# Side-chain replacements in a nanobody against an archaeal SAP domain-containing protein

The nanobody covered a largely helical surface of a SAP domain-containing protein from a Euryarchaeota archaeon, where leucine, valine and threonine side chains lay alongside lysines, an asparagine and a glutamate. All structures and outcomes were computed rather than measured, so experiments might show different effects on binding.

Target sequence, possibly a single domain of the protein: MSLASLLETHVKKDDLLKVNKGLGIQARGTKAELTKALLAVTDSSPTRTLTLFNKEVLQQICRKIGSSPTGTKEQLIKRIYSKELRPRK

Starting nanobody: QVQLVETGGGLVQAGGSLRLSCAASGNISSIDTYGWFRQAPGKQRELVAAIIEDRVTIYADSVKGRFTISRDNTKGSVYLQMNSLKPEDTAVYYCAAGNGGVAIEDYDYWGRGTQVTVSS

In silico complex, binder last:
């Protein structure tokens, strides 16, 4: 799935708001608008984008996609990328 | 249960440099993120730089290329090297720690701050 779809599906609006506030970018509007603003700043990079969230948010994403929620933020991000974001060819 | 103490602030002329230090002590084994924030009078506290898992660094656009965050794992210290300082960098600088990313709400521990004043 796309990074935008992952964030809109598996990340709470409040967590997107907090990240956008932390970056000093648009922190109001719909979940889709918040996601679009965030991805513009991170150039839609999965690693750069997911690193901006706290560990608890990453753990919740892992649980929702059926991956292990244990380990470091780096390990969580790698699982999310491999499971849902890596192009399958 | 985590204590953070900033040092290295002071008065400096524009174009000058300062190095801020943050001594972290207590139960720091569960901390994966350290950050420097700053607050100018009448403004909101803002992220300056963060270091995540001792390897991933994040910088505010206003300081990118001028400031460098680093960590000494053996001493448990966090540093902010500030070069090419501008009057706009004048603020109280805070060391913060947690398991967050860029959201200020995700930093659980805060130092008392150190004043940095950049004169023109």
């Amino acid at each position: 799935m796309s990074l935008a779809s992952l964030l809109e599906t598996h990340v709470k609006k409040d967590d997107l708001l907090k990240v956008n506030k932390g970056l000093g970018i648009q922190a109001r509007g719909t979940k889709a608008e918040l996601t679009k603003a965030l991805l513009a700043v991170t150039d839609s990079s999965p690693t750069r984008t997911l690193t901006l969230f706290n560990k608890e948010v990453l753990q919740q994403i892992c649980r929702k996609i059926g991956s292990s929620p244990t380990g470091t933020k780096e390990q969580l991000i790698k699982r999310i990328y491999s499971k849902e974001l890596r192009p399958r060819k | 249960q985590v204590q953070l103490v900033e040092t290295g602030g002071g008065l400096v002329q524009a174009g000058g440099s300062l190095r801020l230090s943050c001594a972290a002590s207590g139960n720091i084994s569960s901390i994966d993120t350290y950050g420097w924030f700053r607050q100018a009078p009448g403004k909101q506290r803002e992220l300056v730089a963060a270091i995540i898992e001792d390897r991933v660094t994040i910088y505010a656009d206003s300081v990118k290329g001028r400031f460098t965050i680093s960590r000494d794992n053996t001493k448990g210290s966090v540093y902010l090297q500030m070069n090419s300082l501008k009057p706009e960098d004048t603020a109280v600088y805070y060391c913060a720690a947690g398991n967050g990313g860029v959201a200020i709400e995700d930093y659980d521990y805060w130092g008392r701050g150190t004043q940095v004043t950049v004169s023109s």

Residues were numbered sequentially along each chain, without an antibody numbering scheme. At the start, the binder's CDR2 loop rested on target Thr51 and Leu52 and reached Glu74, while its CDR3 loop met target Lys18, Val19, Leu23, Leu52, Asn54 and Lys73. Every replacement was made in the binder, and each mutant was compared with the working design, meaning the best one up to that point.

## 1. Aspartate 32 to asparagine

Binder Asp32, in CDR1, only grazed target Lys73. With asparagine there, the mutant ranked about the same and was not kept. Asn32 had no steady partner, and binder Val102 lost its packing against target Val19. The negative charge apparently contributed little in this setting.

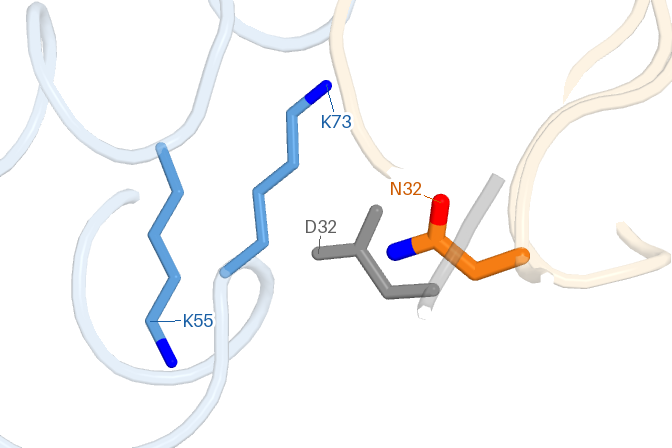
Aspartate 32 to asparagine near target Lys55 and Lys73, with the old side chain in gray, the new one in orange and target residues in blue. These views use one predicted model apiece and draw its polar contacts as dashes; the description keeps to bonds found in a majority of the models.

## 2. Glycine 100 to threonine

In CDR3, the backbone of binder Gly100 formed a hydrogen bond to target Lys73. Threonine was predicted to diminish binding and was dropped. The mutant could not be placed reliably on the target, perhaps because a branched side chain disfavored the backbone shape that the bond required.

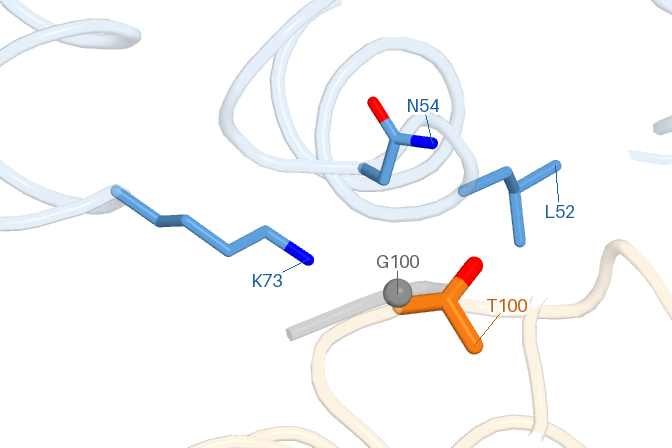
Glycine 100 to threonine, with target Leu52, Asn54 and Lys73.

## 3. Glycine 101 to histidine

Binder Gly101 lay in light contact with target Thr51, Leu52, Phe53, Asn54 and Lys73. The histidine mutant ranked far worse and was discarded. No dependable complex emerged. With so much of the target close by, there was probably no room for a ring.

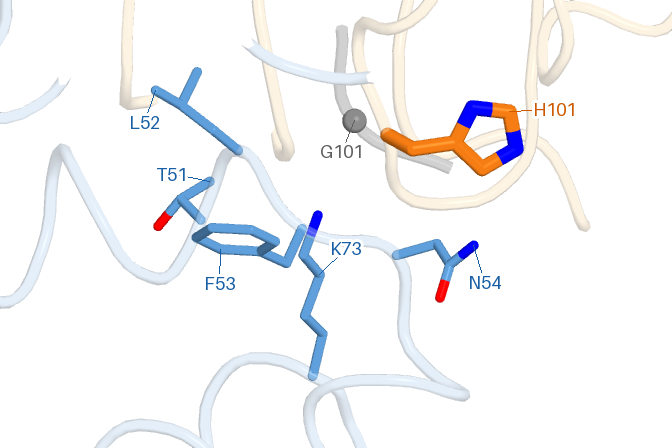
Glycine 101 to histidine, with target Thr51 through Asn54 and Lys73.

## 4. Isoleucine 52 to serine and glycine 101 to glutamine

Binder Ile52, in CDR2, rested against target Thr51, while binder Gly101 skirted target residues 51 to 54 and Lys73. Together, the replacements were predicted to diminish binding greatly, and the starting sequence remained the working design. The mutant's position on the target was uncertain. Crowding at 101 would agree with the histidine result, but the loss of nonpolar packing at 52 could also have mattered.

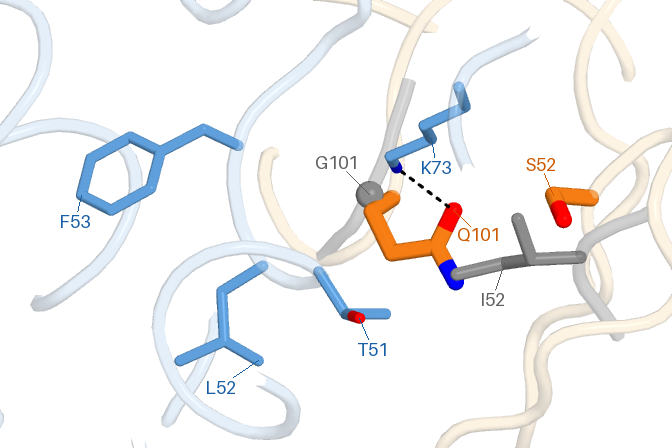
Isoleucine 52 to serine and glycine 101 to glutamine, with target Thr51, Leu52, Phe53 and Lys73.

## 5. Valine 102 to asparagine

Binder Val102, in CDR3, sat against target Val19, Leu23 and Leu52, and its backbone was hydrogen-bonded to that of Leu52. Asparagine ranked far worse and was set aside. No trustworthy arrangement was found. A polar amide would likely give up its bonds to water without finding new partners among these hydrocarbon side chains.

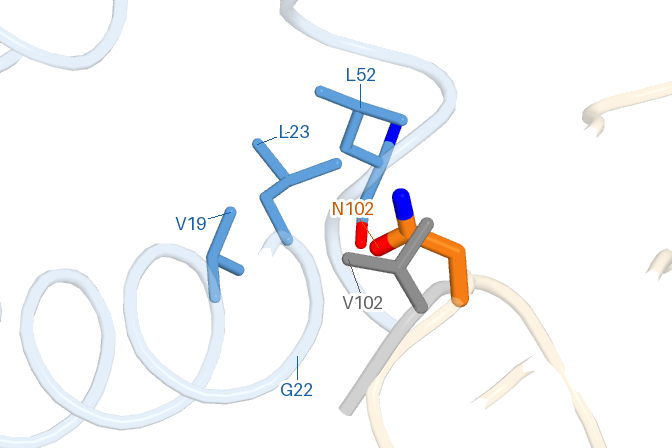
Valine 102 to asparagine, overlaid on the earlier design's pose, with target Val19, Gly22, Leu23 and Leu52.

## 6. Glutamate 53 to isoleucine

Binder Glu53, in CDR2, hydrogen-bonded to the backbone of target Glu74 but also lay near that residue's negative charge. Isoleucine left predicted binding essentially unchanged, so glutamate stayed. Ile53 leaned on target Lys73 and Glu74, and this packing, with relief from repulsion, may have offset the lost bond.

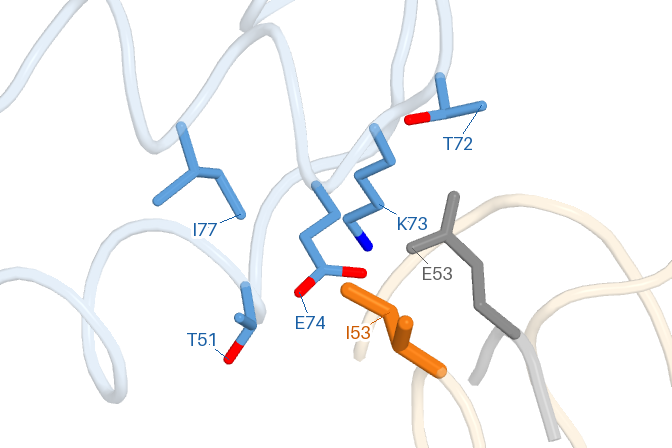
Glutamate 53 to isoleucine, with target Thr51, Thr72, Lys73, Glu74 and Ile77.

## 7. Asparagine 99 to histidine

Binder Asn99, in CDR3, brushed target Asn54, Lys55 and Lys73. Histidine was predicted to boost binding and entered the working design. His99 made no consistent contact with the target in this mutant, so the contacts did not explain the gain.

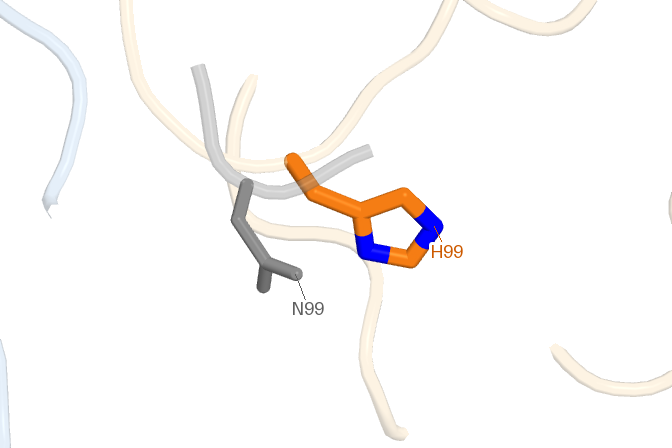
Asparagine 99 to histidine, with no target residue close enough to be drawn.

## 8. Aspartate 106 to glutamate

Binder Asp106, in CDR3, formed a hydrogen bond to target Asn54. The glutamate mutant ranked worse, and aspartate was retained. Glu106 kept both the charge and the bond, leaving no obvious cause, although a longer, more flexible side chain may have cost more to hold in place.

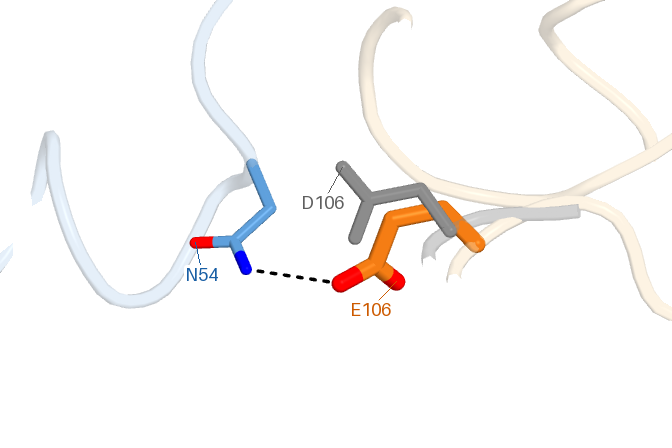
Aspartate 106 to glutamate, with target Asn54.

## 9. Valine 102 to alanine

In the working design, binder Val102 touched target Leu23 and Leu52 and shared a backbone hydrogen bond with the latter. Alanine ranked better and was carried forward. Ala102 preserved these interactions, and binder framework residue Leu47 gained a hydrogen bond from its backbone to that of target Gly22. A smaller residue that was still nonpolar, unlike asparagine, may have let the nanobody settle closer.

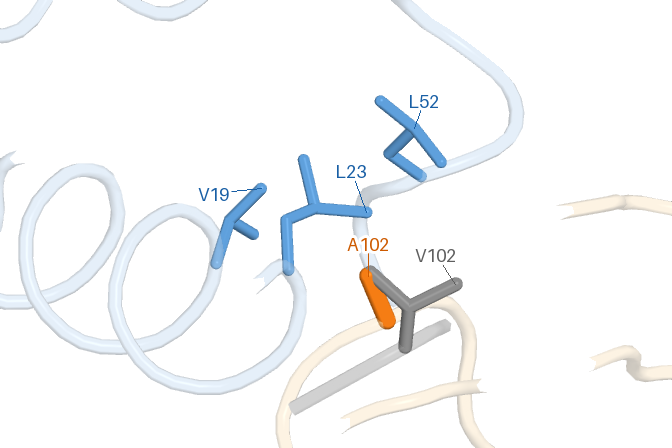
Valine 102 to alanine, with target Val19, Leu23 and Leu52.

## 10. Histidine 99 to asparagine and glutamate 105 to aspartate

Binder His99 now lightly touched target Asn54 and Lys55, and binder Glu105, also in CDR3, lay against target Lys18. The double mutant ranked far worse, and neither replacement was kept. Asn99 made the same faint contacts as histidine, whereas the shorter Asp105 scarcely reached Lys18. Both the lost packing and the reversal of an earlier gain could have contributed, but their shares could not be separated.

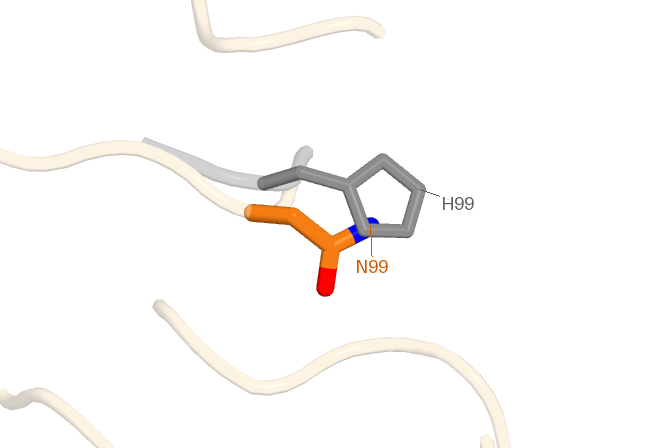
Histidine 99 to asparagine, with no target residue near enough to be shown.

## 11. Threonine 33 to isoleucine

Binder Thr33, in CDR1, had no steady contact with the target. Isoleucine was predicted to diminish binding sharply, and the working design stood. Ile33 also lacked a partner, but the nanobody shifted. Binder Asp32 gained a salt bridge to target Lys73, and binder Leu47 and Ile52 met target Leu23 and Leu52, respectively.

In exchange, the binder lost the Leu47 backbone bond to target Gly22, the packing of Ile52 against target Lys73 and a salt bridge from Arg55 to target Glu74. The penalty therefore seemed indirect, arising from how the nanobody was seated.

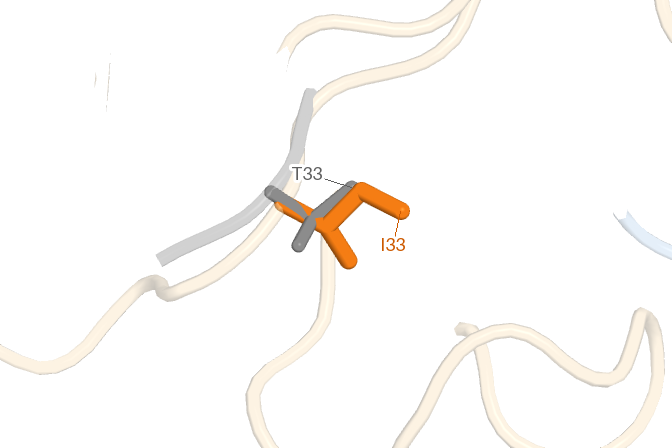
Threonine 33 to isoleucine, with the old binder overlaid on the new pose and no target residue close enough to be drawn.

## 12. Valine 56 to isoleucine

Binder Val56, in CDR2, made only glancing contact with target Thr51. The isoleucine mutant ranked better and became the working design. Ile56 packed against target Thr51 and Glu74, suggesting that its extra carbon closed a gap left by valine.

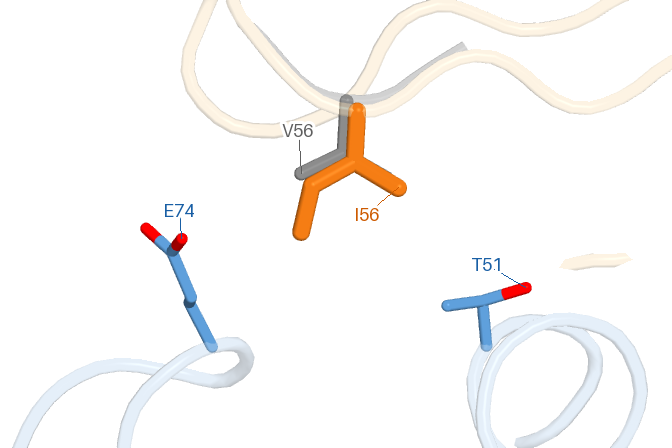
Valine 56 to isoleucine, with target Thr51 and Glu74.

## 13. Glutamate 53 to proline

Binder Glu53 now rested on target Thr72 and Lys73 and hydrogen-bonded to the Lys73 backbone, still near the like charge of target Glu74. Proline ranked far worse and was rejected. Pro53 held no steady contact. Although binder Ile52 gained packing on target Thr51, binder Arg55 lost its salt bridge to target Glu74, binder Asp54 brought its negative charge against that glutamate, and binder Glu105 lost its packing on target Lys18. Since isoleucine had been tolerated earlier, proline's constrained backbone was a likelier cause than the missing carboxylate.

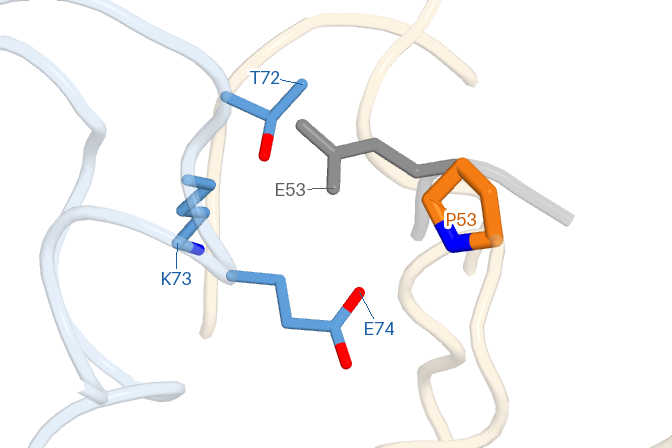
Glutamate 53 to proline, with target Thr72, Lys73 and Glu74.

## 14. Threonine 33 to isoleucine and isoleucine 104 to proline

Neither Thr33 in the binder's CDR1 nor Ile104 in its CDR3 touched the target consistently. The pair of replacements was predicted to boost binding, and both were adopted. Ile33 grazed target Thr51 and Lys73, and Pro104 just reached target Gly22. The larger change was at binder Asp32, which gained a salt bridge to target Lys55, packing against target Thr72 and a hydrogen bond to the backbone of target Lys73. Binder Glu53 gave up its contacts with Lys73.

The gain plausibly came from repositioned loops. Ile33 alone had ranked far worse, but that was before Ile56 was introduced, and Pro104 was never tested alone, so neither replacement could be credited separately.

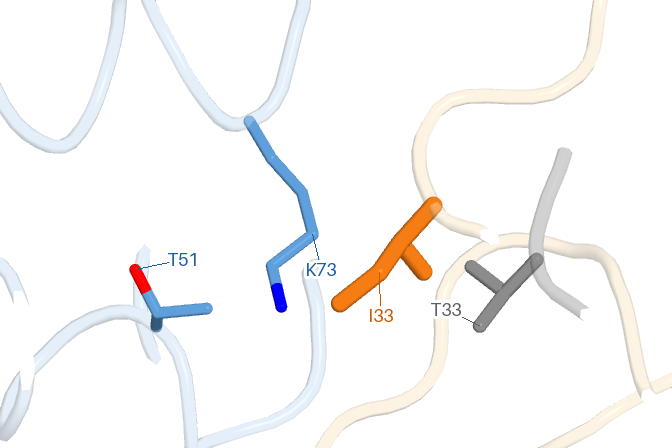
Threonine 33 to isoleucine, with target Thr51 and Lys73.

## 15. Aspartate 32 to asparagine

Binder Asp32 now nestled among target Lys55, Thr72 and Lys73, with a salt bridge to the first and a hydrogen bond to the backbone of the last. Asparagine was predicted to diminish binding greatly and was not kept. The nanobody shifted, and Asn32 hydrogen-bonded to target Thr51 instead. Binder Ile52 and Ile56 found new packing, but binder Arg55 approached the like charge of target Arg48, and framework contacts with target Lys21, Gly22 and Gly24 were lost. The same replacement had been neutral in mutant 1, suggesting that the charge mattered once it had a partner.

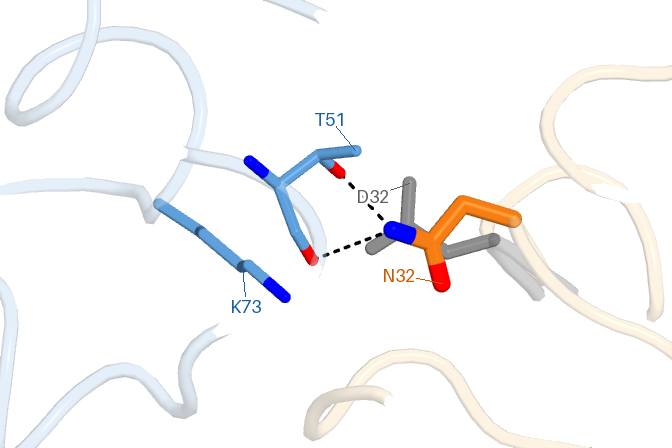
Aspartate 32 to asparagine, with the old binder overlaid on the new pose beside target Thr51 and Lys73.

## 16. Aspartate 32 to tryptophan

This replacement also started from binder Asp32 in contact with target Lys55, Thr72 and Lys73. The tryptophan mutant ranked far worse, and aspartate stayed. No reliable placement was obtained. The large neutral ring could not form the salt bridge and probably crowded the site.

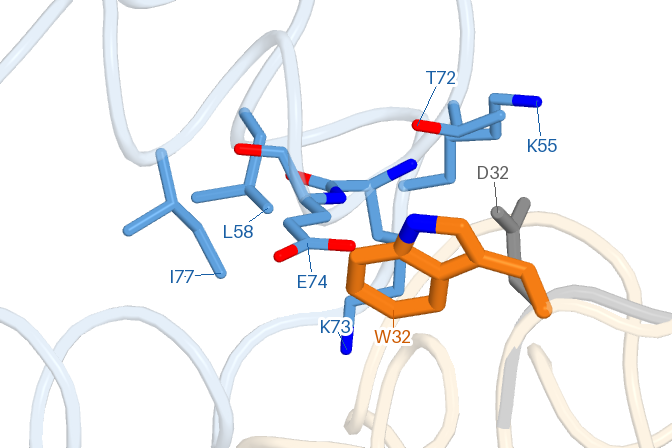
Aspartate 32 to tryptophan, overlaid on the earlier design's pose, with target Lys55, Leu58, Thr72, Lys73, Glu74 and Ile77.

## The final design and the target's preferences

Mutant 14 was the best overall, ranking far better than the start, and its interface was predicted with confidence. It carried threonine 33 to isoleucine, valine 56 to isoleucine, asparagine 99 to histidine, valine 102 to alanine and isoleucine 104 to proline.

Final nanobody: QVQLVETGGGLVQAGGSLRLSCAASGNISSIDIYGWFRQAPGKQRELVAAIIEDRITIYADSVKGRFTISRDNTKGSVYLQMNSLKPEDTAVYYCAAGHGGAAPEDYDYWGRGTQVTVSS

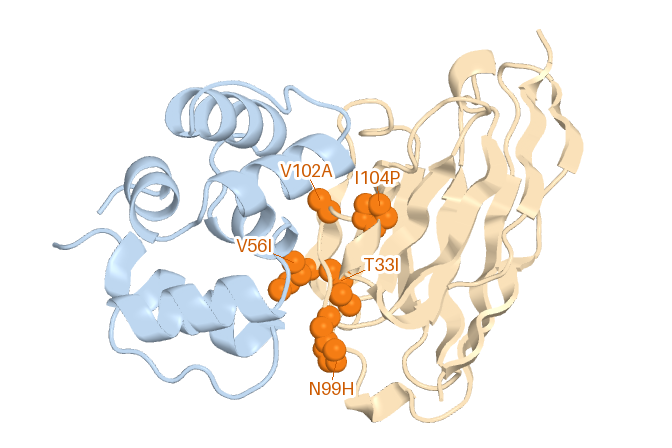
The whole final complex, with the target in pale blue, the binder in pale orange and side chains that differ from the start as orange spheres.

The predictions favored small residues in the middle of the binder's CDR3: glycines at 100 and 101, and a nonpolar alanine at 102 against target Val19, Leu23 and Leu52. Beside them, binder His99 ended up paired with the backbone of target Lys55. In CDR2, isoleucines at 52, 56 and 58 together covered target Thr47, Arg48, Thr51 and Leu52, although only position 56 was tested alone. The framework also contributed, notably through binder Leu47 on target Gly22 and Leu23.

Around this core, the favored design matched the target's charges. Binder Asp32 paired with target Lys55, binder Arg55 with target Glu74, and binder Glu105 and Asp106 met target Lys18, with Asp106 also bonding to target Asn54. The predictions argued against added bulk at binder positions 100 and 101, a polar amide at 102, proline at 53, a longer acid at 106 and removal of the charge at 32 once its salt bridge had formed. Isoleucine at 33 was favored only in the design that also held Ile56 and Pro104.